# Substitutions in a helical minibinder against peptidoglycan-associated lipoprotein

The binder covered a surface of peptidoglycan-associated lipoprotein formed by an exposed β-strand and the neighbouring loops and helices, with uncharged side chains along the strand and a largely acidic patch beside it.

Target sequence: MKFKVFGALGLALVLAACSDGNTNKGDSTGAGAATQEAGPVPGSEADLVANVGDRVFFELNQNQLSSDARAILDKQAAWLARYPQVSIQLAGNCDDRGTEEYNIALGQRRANAARDYLVAKGVSASRITTISYGKDRPTADGDDEQSWSQNRNAITSVQ

Starting binder sequence: SADRAQRIRQLRRKAKQLSRAIADMQRLLQERLQRYERIEEAIAKLKKEGSEEAKEKVAELKEKLEKLKEKIYRSIRLIARFKIARIITKLKI

Helix 1 of the 93-residue binder lay along target Thr129 to Tyr133, while helix 2 reached from Ile131 towards Asp96, Glu100, Asp136 and Asp141. All structures and binding effects described here, however plausible, were computed rather than measured. Each trial was compared with the parent, the best design up to that point.

## The strand and the acidic patch

In trial 1, changing glutamine 17 to methionine on helix 1 was predicted to be neutral. Binder Gln17 had hydrogen-bonded to target Thr129, whereas methionine packed against Gln89, Thr129, Ile131 and Gln159. The binder shifted, and its Lys14 lost a hydrogen bond to the backbone of target Thr130. Broader packing may have offset the lost polar contacts. The parent was kept.

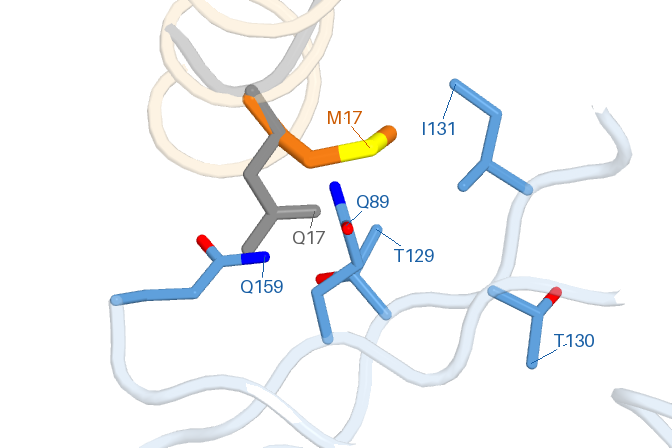
Glutamine 17 to methionine near target Gln89, Thr129, Ile131 and Gln159, with the old binder laid onto the new pose (old side chain gray, new orange, target blue). In every panel, a dashed line is a polar contact in that particular model; some don't hold up in repeat predictions, and the text doesn't count them.

Trial 2 combined arginine 74 to alanine with leucine 78 to isoleucine on helix 2, and predicted affinity decreased sharply. Binder Arg74 had formed salt bridges with target Asp96 and Asp136, which the small, uncharged alanine could not replace. Isoleucine still lay against target Tyr133 and Asp136, as leucine had. The missing arginine was therefore the likelier cause, although neither substitution was tested alone.

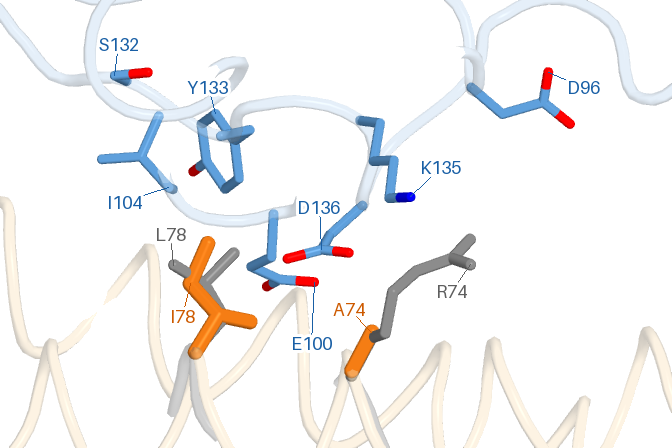
Arginine 74 to alanine and leucine 78 to isoleucine near target Asp96, Glu100, Tyr133 and Asp136.

With arginine 77 to lysine and phenylalanine 82 to leucine, trial 3 underperformed in silico. Binder Arg77 had paired with target Glu100, but the shorter lysine scarcely reached it. Phe82 had rested on target Ile131 and Tyr133, and leucine only grazed the latter. The binder moved and gained contacts, including a salt bridge from its Arg32 to target Asp141, but these apparently did not make up for the losses.

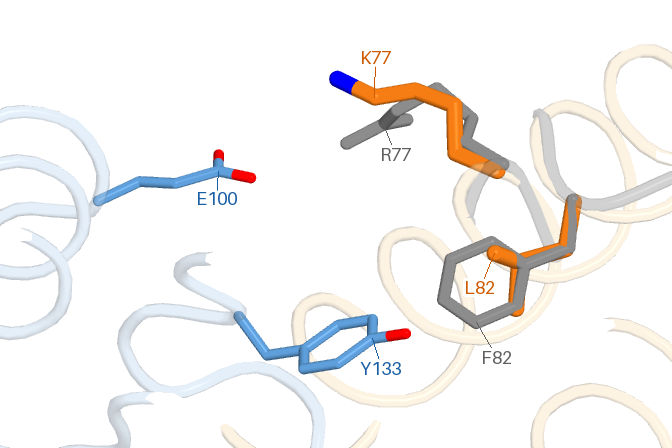
Arginine 77 to lysine and phenylalanine 82 to leucine with target Glu100 and Tyr133, the old binder laid onto the new pose.

Lysine 71 to histidine, in trial 4, was predicted to be strongly deleterious. This helix 2 lysine had formed a salt bridge with target Asp141. Histidine, shorter and mostly uncharged at neutral pH, only brushed target Asp96, and the binder shifted. Reduced positive charge beside the acidic patch may have contributed.

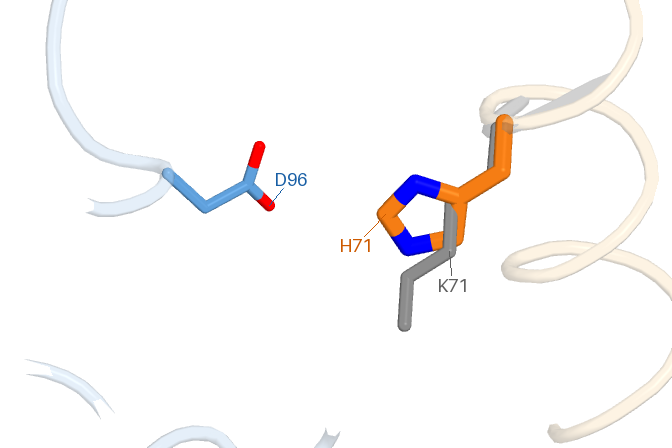
Lysine 71 to histidine near target Asp96, with the old binder laid onto the new pose.

Trial 5 changed glutamine 17 to tyrosine and markedly underperformed in silico. The ring packed against target Thr129 and Gln159, and the hydrogen bonds from binder positions 14 and 17 disappeared. Methionine had lost the same bonds without penalty, so the rigid ring probably fitted less well than a flexible chain that could also reach target Gln89 and Ile131.

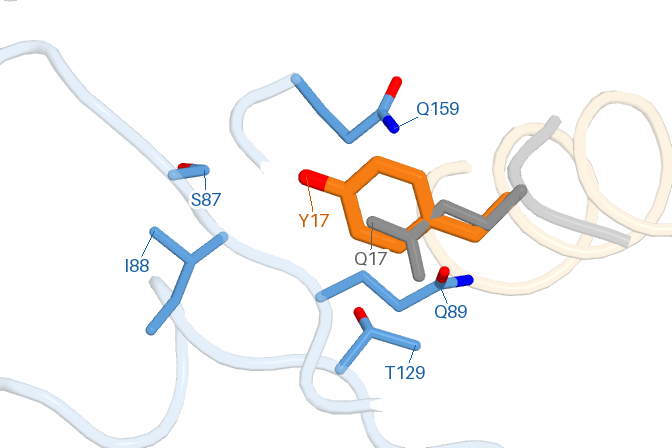
Glutamine 17 to tyrosine near target Ser87, Gln89, Thr129 and Gln159.

For arginine 74 to lysine with arginine 77 to phenylalanine, in trial 6, predicted affinity fell steeply. In the parent these arginines had engaged target Asp96, Asp136 and Glu100. The variant could not be placed reliably, so its contacts were unknown. Lysine keeps the charge but lacks arginine's broad hydrogen-bonding group, and phenylalanine cannot form a salt bridge, so either could have been responsible.

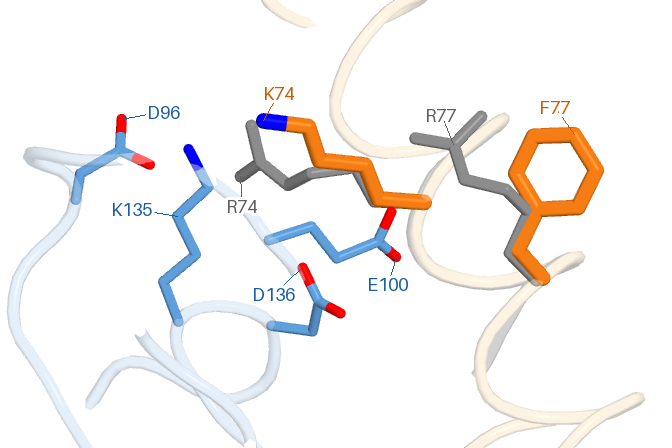
Arginine 74 to lysine and arginine 77 to phenylalanine, laid onto the parent's pose near target Asp96, Glu100, Lys135 and Asp136.

## Around target Ile131 and the binder's outer face

Trial 7 paired glutamine 17 to methionine with leucine 18 to tyrosine, and it outperformed the parent in silico. Methionine spread over target Gln89, Thr129, Thr130 and Ile131, while tyrosine packed against Ile131, which leucine had hardly reached. In the shifted pose, binder Gln6 gained a hydrogen bond to target Ser126 and Lys14 lost its bond to Thr130. Since Met17 alone had been neutral, the gain probably came from Tyr18 covering the hydrophobic isoleucine, alone or together with the methionine. This design became the parent.

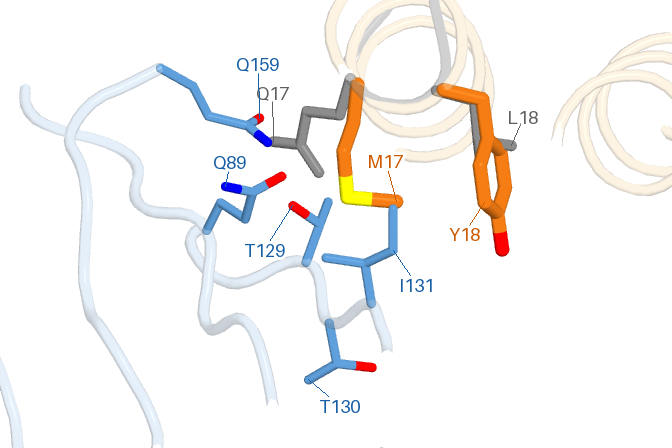
Glutamine 17 to methionine and leucine 18 to tyrosine near target Gln89, Thr129, Thr130 and Ile131, with the old binder laid onto the new pose.

In trial 8, arginine 32 to glutamine with phenylalanine 82 to leucine caused a large decrease in predicted affinity. Binder Arg32 had only skimmed target Asp136 and Pro138, and glutamine made no lasting contact. Leucine gave up the ring's packing on target Ile131 and Tyr133, retaining a marginal touch on Ile131. The displaced binder formed salt bridges from Arg20 to target Glu45 and from Arg81 to target Glu100, evidently without compensating.

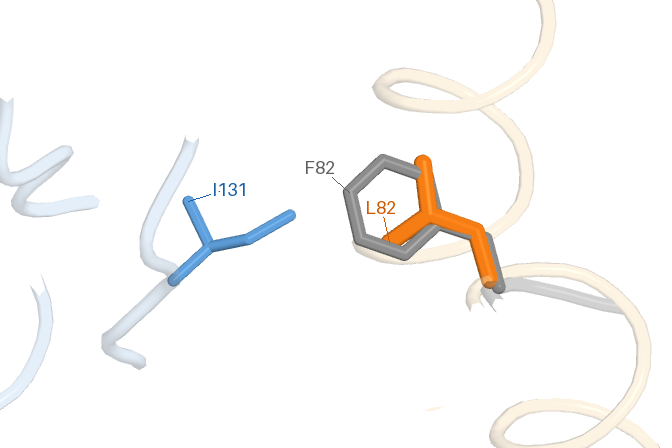
Phenylalanine 82 to leucine beside target Ile131, with the old binder laid onto the new pose.

Glutamate 31 to aspartate left predicted affinity essentially unchanged in trial 9. Neither side chain at this helix 1 position engaged the target consistently, and the charge was conserved. The parent was retained.

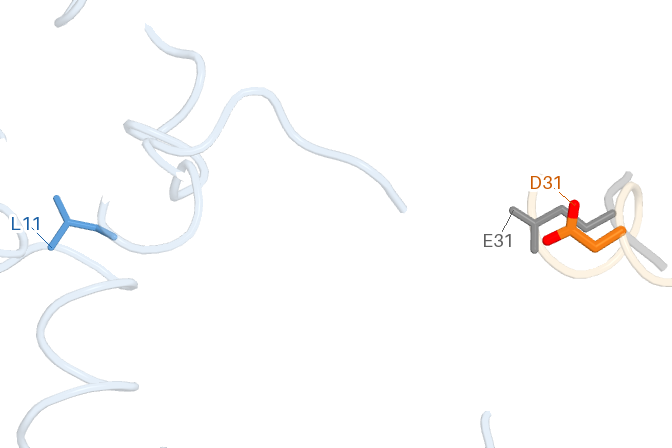
Glutamate 31 to aspartate, shown with target Leu11.

Trial 10, arginine 74 to tyrosine with phenylalanine 82 to tryptophan, was predicted to be highly deleterious. It removed the arginine that paired with target Asp136 and enlarged the ring that lay on Ile131 and Tyr133. No dependable pose emerged, so lost charge and excess bulk remained possible explanations that could not be separated.

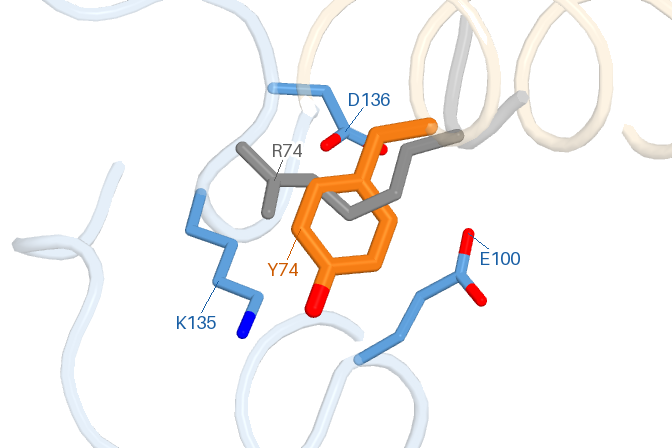
Arginine 74 to tyrosine, laid onto the parent's pose near target Glu100, Lys135 and Asp136.

Trial 11 tested phenylalanine 82 to leucine alone, and it underperformed in silico by a wide margin. Leucine again left target Tyr133 and barely met Ile131. The binder shifted, losing contacts as distant as that between its Gln6 and target Ser126. This substitution was thus enough to account for trial 8, and the flat aromatic ring appeared to help seat the whole binder.

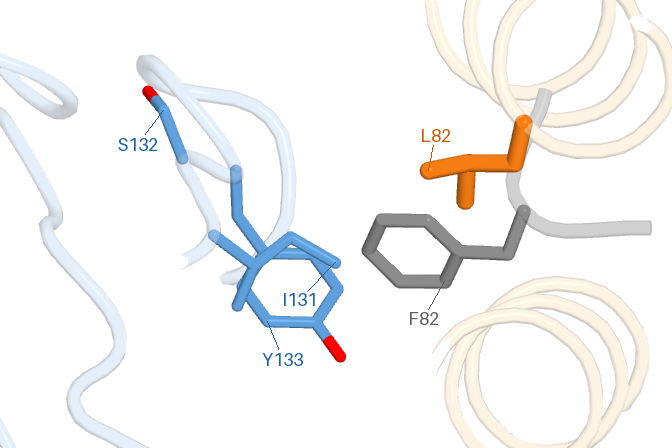
Phenylalanine 82 to leucine near target Ile131, Ser132 and Tyr133.

## The Ser126 end and the periphery

Arginine 13 to lysine with arginine 81 to lysine was predicted to be neutral in trial 12. Binder Lys13 kept the hydrogen bond to the backbone of target Ser126 and bonded to Ser87, replacing arginine's packing on Ser87 and Gln159. Lys81 lost the packing on target Ile104 and only grazed Glu100. As the pose shifted, binder Gln6 released Ser126 and Gln10 bonded to its backbone. Gains and losses seemed to balance, and the parent stayed.

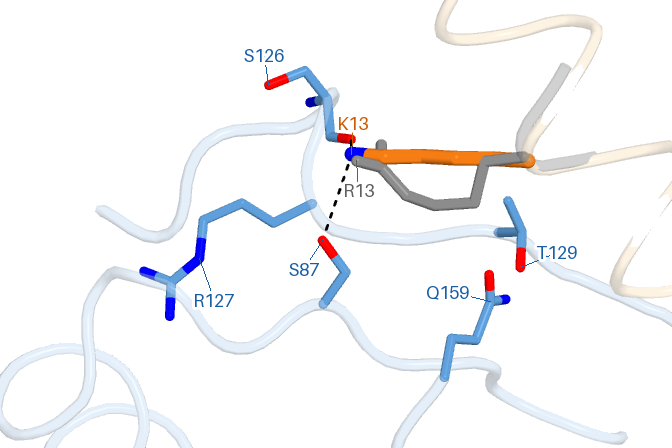
Arginine 13 to lysine near target Ser87, Ser126, Thr129 and Gln159.

In trial 13, glutamate 31 to lysine had no appreciable effect on predicted affinity and was not carried forward. Despite the charge reversal, the position still made no stable target contact. The hydrogen bond from binder Gln6 to target Ser126 was lost, suggesting that it contributed little.

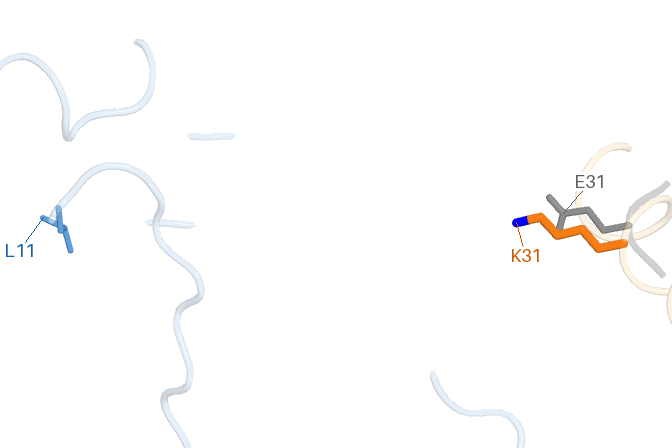
Glutamate 31 to lysine, shown with target Leu11.

Predicted affinity increased in trial 14, which changed glutamine 10 to phenylalanine on helix 1. Glutamine had packed against target Ser126, and the ring extended this contact to Thr129, plausibly covering the threonine's methyl group. The pose shifted and binder Lys71 lost its salt bridge to target Asp141. That bridge was therefore dispensable here, and its loss may not fully explain trial 4. The variant became the parent.

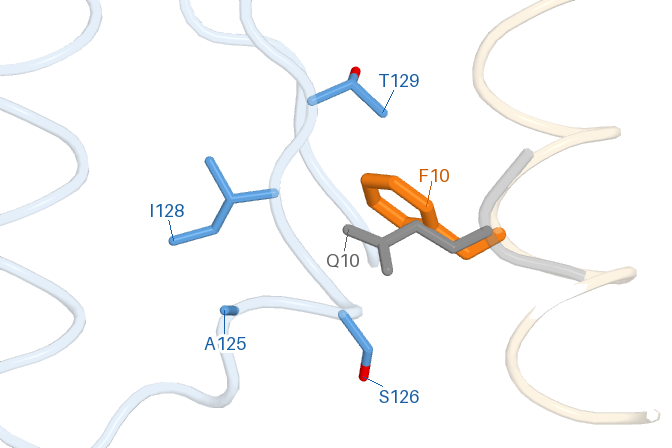
Glutamine 10 to phenylalanine near target Ala125, Ser126, Ile128 and Thr129.

Trial 15 combined glutamate 41 to aspartate on helix 1 with glutamate 63 to alanine on helix 2, and performed like the parent in silico. Neither position had a persistent target contact before or after substitution, and the parent was kept.

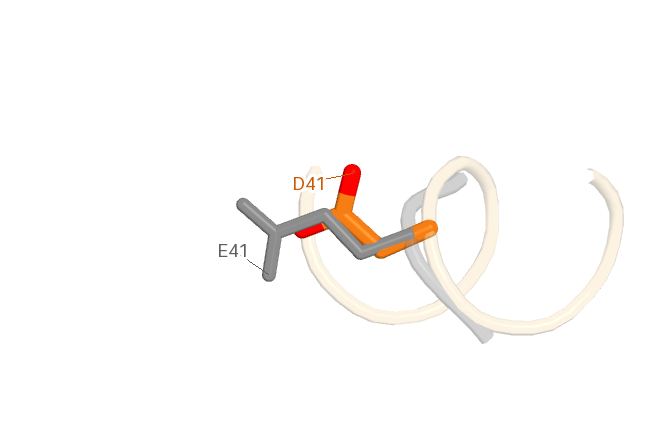
Glutamate 41 to aspartate, with no target residue close enough to be drawn.

## The interface as a whole

The best design was that of trial 14, carrying Phe10, Met17 and Tyr18. It outperformed the starting binder in silico, and its interface was modelled with confidence.

Final binder sequence: SADRAQRIRFLRRKAKMYSRAIADMQRLLQERLQRYERIEEAIAKLKKEGSEEAKEKVAELKEKLEKLKEKIYRSIRLIARFKIARIITKLKI

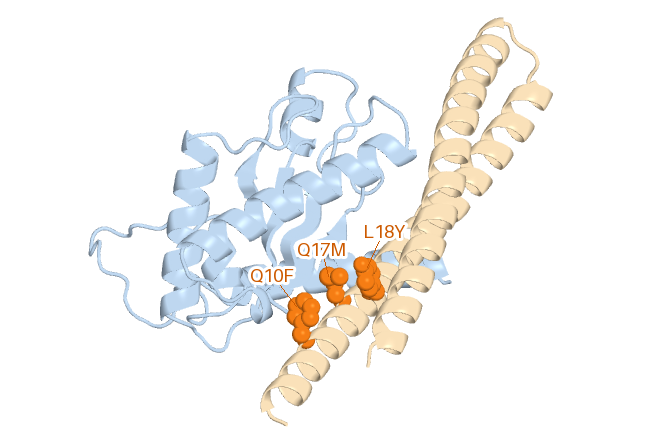
The final complex, with the target pale blue, the binder pale orange and side chains that differ from the start as orange spheres.

The predictions favored nonpolar coverage of the target strand: binder Phe10 over Ser126 and Thr129, flexible Met17 across Gln89 and Thr129 to Ile131, Tyr18 on Ile131, and Phe82 on Ile131 and Tyr133. Binder Ala21, Met25 and Leu78 completed the packing around target Tyr133.

At the acidic patch, they favored keeping binder Arg74 against Asp96 and Asp136, Arg77 against Glu100, and Lys71 nearby, although the arginines were only ever replaced alongside other substitutions. Binder positions 13 and 81 tolerated lysine, and the changes at 31, 41 and 63 made little difference. The substitutions to avoid, by these predictions, were tyrosine at 17, histidine at 71, leucine at 82 and, less certainly, replacement of Arg74 or Arg77.